Researcher: A phenylalanine on one helix of our target, an EthD domain-containing protein, marks a site that also takes in an arginine-rich loop and a strand.

The target sequence is MSYKIVAFLAKREGLSMEDFVDYYENRHVPLVLGLPETPNSYVRNYIEPSGDDIEFDVISELRFDDEGAYKRWIAAMFAPNSGIPEDEDQFLDRRRTRSHVVRECPISSVQ

The starting minibinder, our initial parent sequence, is DEEKRRKLYEEAYELLKYIVEMMESFATPPEKEEFSKEAEYALRALKDKDEKAVEVILAFAKEIRRRFGNRDTYLKYLIEFLIDVLEKLQ

Modeller: All structures and effects here come from computation, with nothing measured experimentally.

Researcher: The first round changes binder aspartate 72 to glycine. This loop aspartate rests against target Arg98 and Ser99, hydrogen bonding to the serine's backbone and side chain.

Modeller: The predicted effect is strongly negative, and the binder has no reliable placement. Glycine removes the carboxylate and adds flexibility, probably loosening the loop from the target strand.

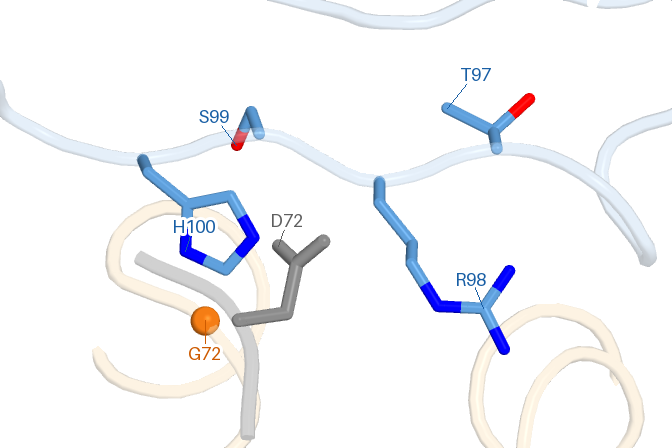
Binder aspartate 72 (gray) to glycine (orange), with target Thr97, Arg98, Ser99 and His100 in blue. Only one of the repeated predictions is pictured each time, with dashes for its possible hydrogen bonds; the text follows the consensus of the predictions, so the two can differ.

Researcher: What about aspartate 72 to valine, with tyrosine 18 to glutamine? That tyrosine, on the binder's first helix, touches target Phe78 and Arg94 and hydrogen bonds to Glu88.

Modeller: Together they have a large negative predicted effect, leaving the pose uncertain. Valine cannot make the aspartate's hydrogen bonds and glutamine lacks a ring for packing, so either could be responsible.

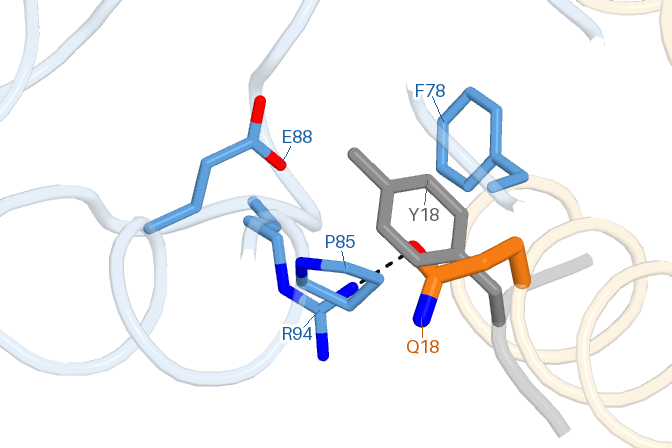
Binder tyrosine 18 to glutamine, with target Phe78, Pro85, Glu88 and Arg94.

Researcher: Binder phenylalanine 26 lies against target Arg98. What if it changes to tyrosine?

Modeller: The predicted effect is neutral, so phenylalanine stays. Tyrosine meets the same arginine, and its hydroxyl seems to add little.

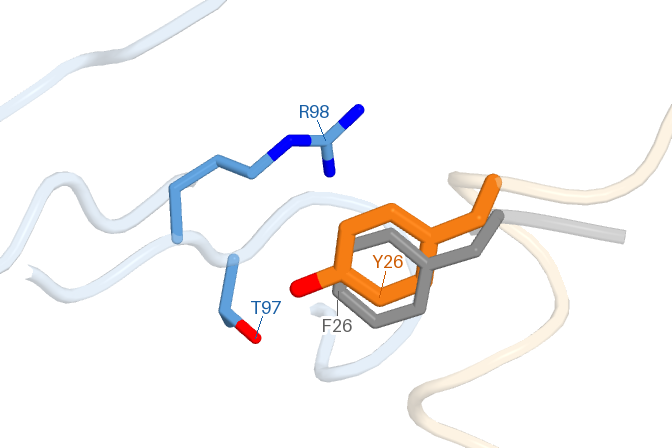
Binder phenylalanine 26 to tyrosine, beside target Thr97 and Arg98.

Researcher: Next come glutamate 21 to arginine and tyrosine 77 to methionine. The glutamate forms a salt bridge with target Arg94 but sits near the like-charged Asp89. The tyrosine, on the binder's fourth helix, hydrogen bonds to target Glu67 and contacts Tyr70, Lys71 and Ile74.

Modeller: This pair is negative in the prediction. Arginine bridges to target Asp89 instead, while methionine loses the Glu67 hydrogen bond and the Ile74 contact. Some hydrogen bonds to target Ser99 and Val101 also disappear. These losses may outweigh the new bridge, though neither edit is isolated.

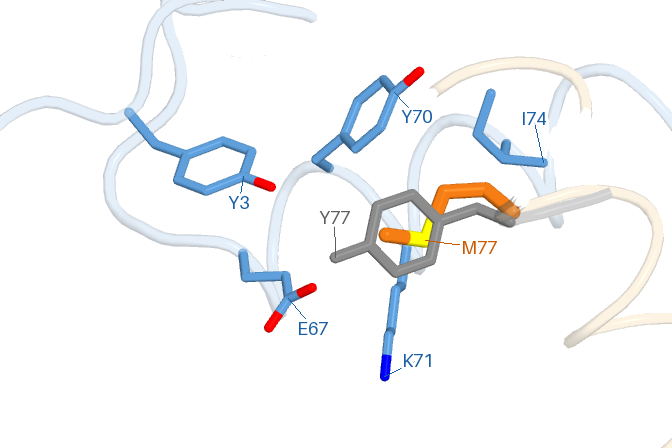
Binder tyrosine 77 to methionine, with target Glu67, Tyr70, Lys71 and Ile74.

Researcher: And binder arginine 71 to aspartate? This loop residue only grazes target Arg98 and His100.

Modeller: Essentially no change is predicted, and the edit is dropped. Aspartate is equally peripheral, perhaps too distant for the charge reversal to matter.

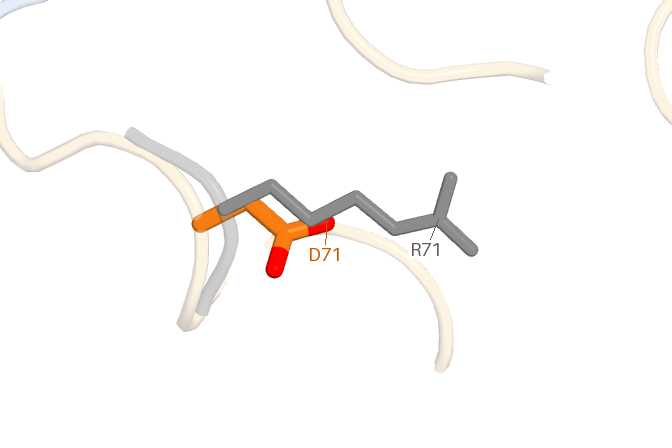
Binder arginine 71 to aspartate, with no target residue near enough to draw.

Researcher: How does glutamate 24 to tyrosine fare? The glutamate leans on target Arg95.

Modeller: It comes out neutral, so the parent sequence stands. The new tyrosine finds no consistent partner, while binder Tyr74 gains a hydrogen bond to target Glu88. The glutamate's contact looks dispensable.

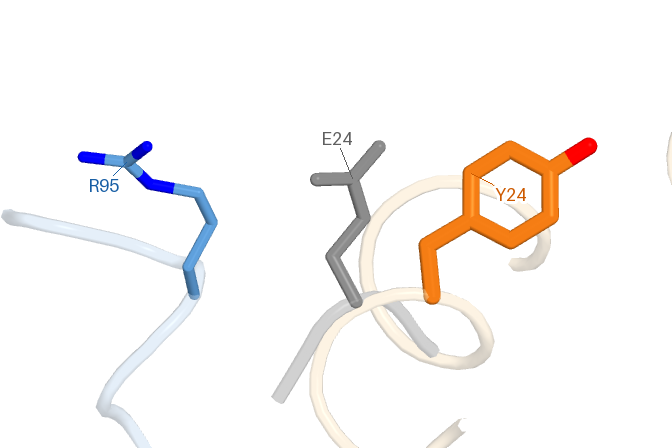
Binder glutamate 24 to tyrosine, near target Arg95.

Researcher: What about tyrosine 18 to tryptophan, where the ring meets target Phe78, Glu88 and Arg94?

Modeller: Here the predicted effect is negative. Tryptophan keeps those neighbours and reaches target Pro85, but loses the hydrogen bond to Glu88. The bulkier ring may fit less comfortably despite touching more.

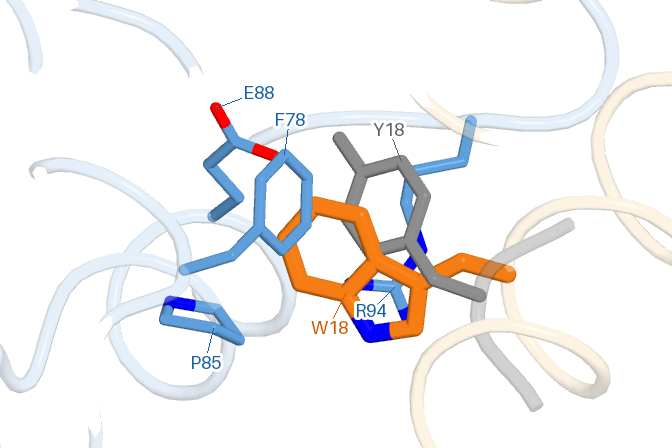
Binder tyrosine 18 to tryptophan, among target Phe78, Pro85, Glu88 and Arg94.

Researcher: Now take glutamate 21 to alanine with serine 25 to aspartate. The glutamate pairs with target Arg94, and the serine hydrogen bonds to target Arg98 through both backbone and side chain.

Modeller: A negative effect is predicted, with no dependable pose. Aspartate might seem suited to an arginine-rich loop, but it may not fit where serine does. The alanine could also contribute.

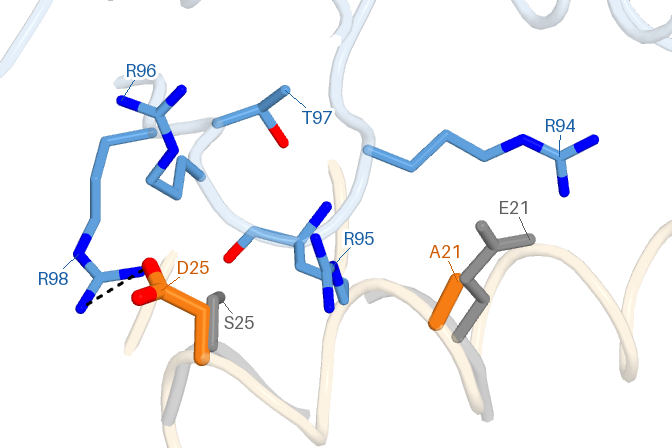
Binder serine 25 to aspartate and glutamate 21 to alanine, along target Arg94 through Arg98.

Researcher: What of glutamate 11 to serine plus arginine 71 to lysine? The glutamate brushes target Phe78, and the arginine skims target Arg98 and His100.

Modeller: Their predicted effect is neutral, and neither is kept. Serine lightly touches target Phe78 and Pro80, and lysine just reaches His100. Binder Lys7 gains contact with target Pro80 while binder Tyr74 leaves target Phe78, possibly an even trade.

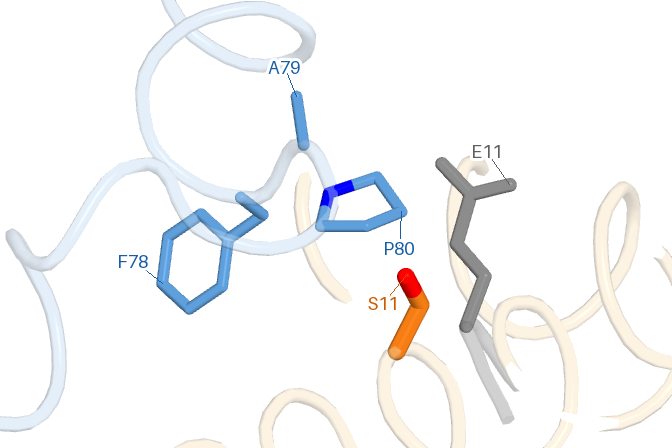
Binder glutamate 11 to serine, with target Phe78, Ala79 and Pro80.

Researcher: And serine 25 to lysine alone, at the position hydrogen bonded to target Arg98?

Modeller: The prediction is negative, and the binder's placement becomes doubtful. Lysine brings a positive charge toward arginines, but with the aspartate variant also faring poorly, size may be the shared problem.

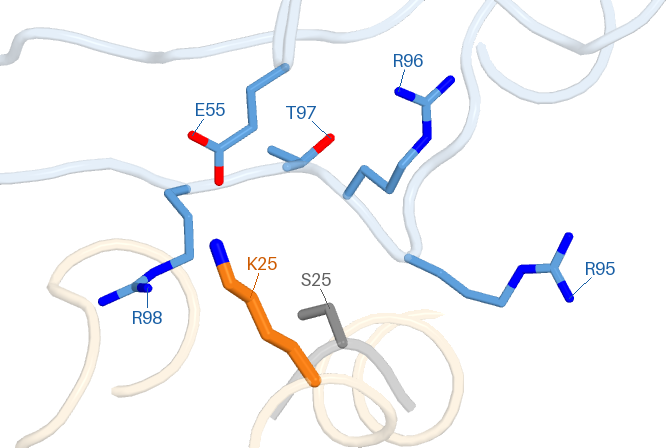
Binder serine 25 to lysine, with target Glu55 and Arg95 through Arg98.

Researcher: Glutamate 21 to valine replaces the salt bridge partner of target Arg94. What follows?

Modeller: The predicted effect is neutral, so glutamate remains. Valine nestles against target Arg94 and Arg95, and binder Tyr74 picks up target Trp73 and a hydrogen bond to Glu88. Packing, plus relief from repulsion by target Asp89, may offset the lost bridge.

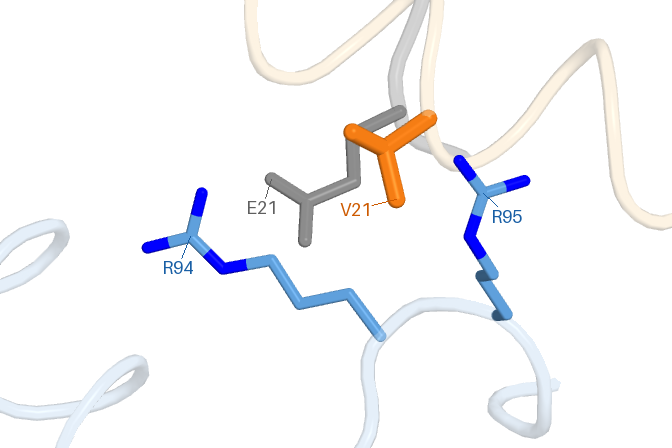
Binder glutamate 21 to valine, beside target Arg94 and Arg95.

Researcher: How about tyrosine 77 to lysine? The tyrosine spans target Glu67, Tyr70, Lys71 and Ile74.

Modeller: That is strongly negative in the prediction, and no trustworthy pose emerges. Considered alongside the methionine variant, it suggests that a flexible chain cannot replace a broad ring with a hydrogen bonding tip.

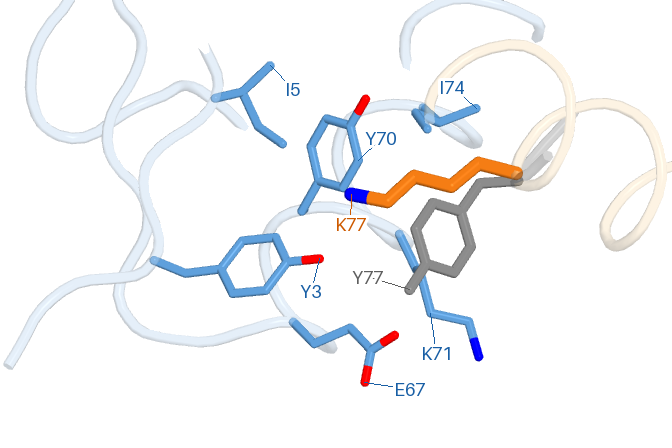
Binder tyrosine 77 to lysine, overlaid on the parent sequence's pose, with target Glu67, Tyr70, Lys71 and Ile74.

Researcher: What does aspartate 72 to tyrosine do, at the contact with target Arg98 and Ser99?

Modeller: Its predicted effect is negative, with the complex poorly defined. Glycine, valine and tyrosine all lack the compact carboxylate, which probably suits accepting a hydrogen bond from the target's backbone.

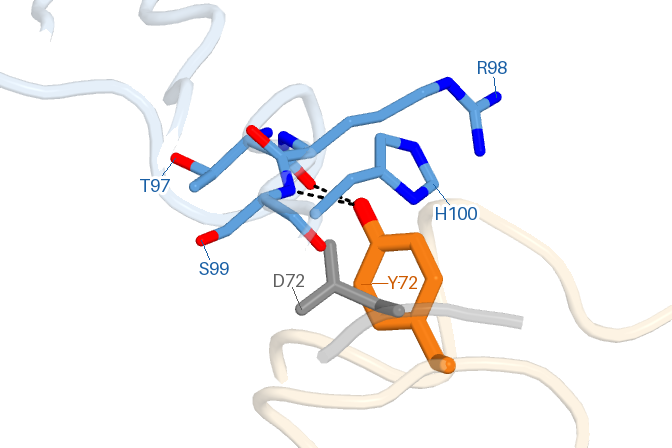
Binder aspartate 72 to tyrosine, along target Thr97 through His100.

Researcher: This round pairs glutamate 14 to serine with arginine 71 to serine. The glutamate has no lasting target contact, and the arginine sits at the fringe of target Arg98 and His100.

Modeller: The predicted effect is positive, and both edits enter the parent sequence. Binder Ser14 still has no partner, and Ser71 only grazes target His100. Elsewhere, binder Thr73 gains contact with target Ile5 and Ser99, and binder Glu21 with target Arg95. Binder Tyr18 leaves target Glu88, and binder Asp72 loses its bond to the Ser99 side chain while keeping the backbone one. These shifts do not clearly explain the gain.

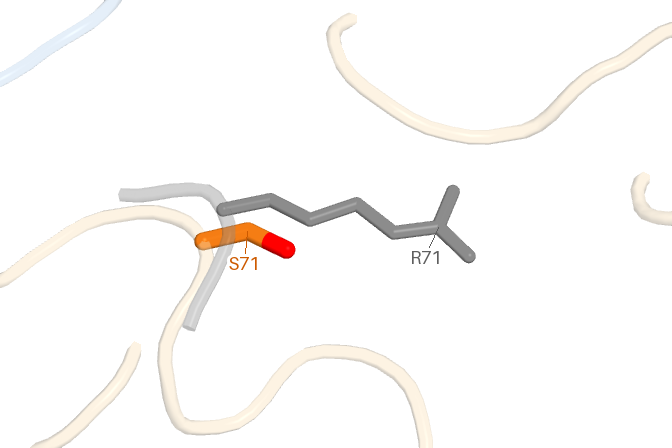
Binder arginine 71 to serine, with no target residue within drawing range.

Researcher: And binder tyrosine 74 to arginine? The tyrosine lies on target Ile74 and Phe78 and hydrogen bonds to Glu88, while its backbone bonds to target Tyr70.

Modeller: A large positive effect is predicted, and arginine is carried forward. It preserves that packing and the backbone bond, and forms a salt bridge with target Glu88, although binder Leu15 loses touch with target Phe78. Its long stem likely covers the nonpolar patch while its charged tip complements the glutamate.

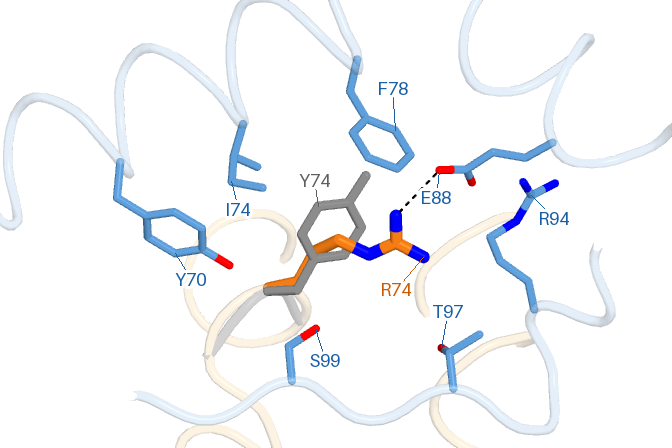
Binder tyrosine 74 to arginine, with target Tyr70, Ile74, Phe78 and Glu88.

Researcher: What about threonine 73 to alanine? The threonine touches target Ile5, Tyr70, Ser99, His100 and Val101, with a hydrogen bond between its backbone and that of Ser99.

Modeller: The prediction is positive, so alanine joins the parent sequence. It retains the backbone bond and packs only against target Tyr70 and His100. Binder Asp72 and the Arg74 backbone regain hydrogen bonds to target Ser99, suggesting that a smaller side chain lets this segment settle against the strand.

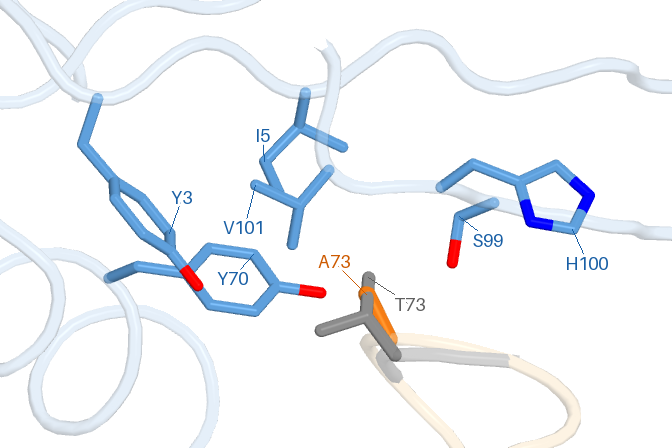
Binder threonine 73 to alanine, with target Ile5, Tyr70, Ser99, His100 and Val101.

Researcher: Which design is best overall?

Modeller: The one combining glutamate 14 to serine, arginine 71 to serine, threonine 73 to alanine and tyrosine 74 to arginine. It is predicted to be far better than the start, with a confidently modelled interface.

Its sequence is DEEKRRKLYEEAYSLLKYIVEMMESFATPPEKEEFSKEAEYALRALKDKDEKAVEVILAFAKEIRRRFGNSDARLKYLIEFLIDVLEKLQ

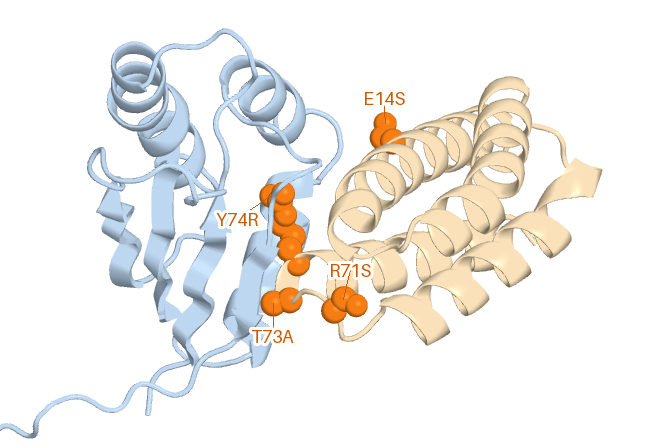
The final complex, with the target pale blue, the binder pale orange and side chains that differ from the start as orange spheres.

Researcher: So what does this target want from a binder?

Modeller: The predictions favor an interface centred on the binder's fourth helix and the loop before it. That means aspartate at 72 for the backbone of target Ser99, a small residue at 73, arginine at 74 to cross target Phe78 and pair with Glu88, and tyrosine at 77 against the target helix. In the final model, binder Lys76 and Glu80 add salt bridges to target Glu67 and Lys71, though no edit tests them.

On the binder's first helix, the predictions favor tyrosine at 18 against target Phe78 and serine at 25 beside the arginine-rich loop, with phenylalanine or tyrosine at 26. Binder positions 11, 21, 24 and 71 tolerate some change. The predictions argue against replacing binder Asp72, putting flexible chains at 77, or enlarging 18 or 25.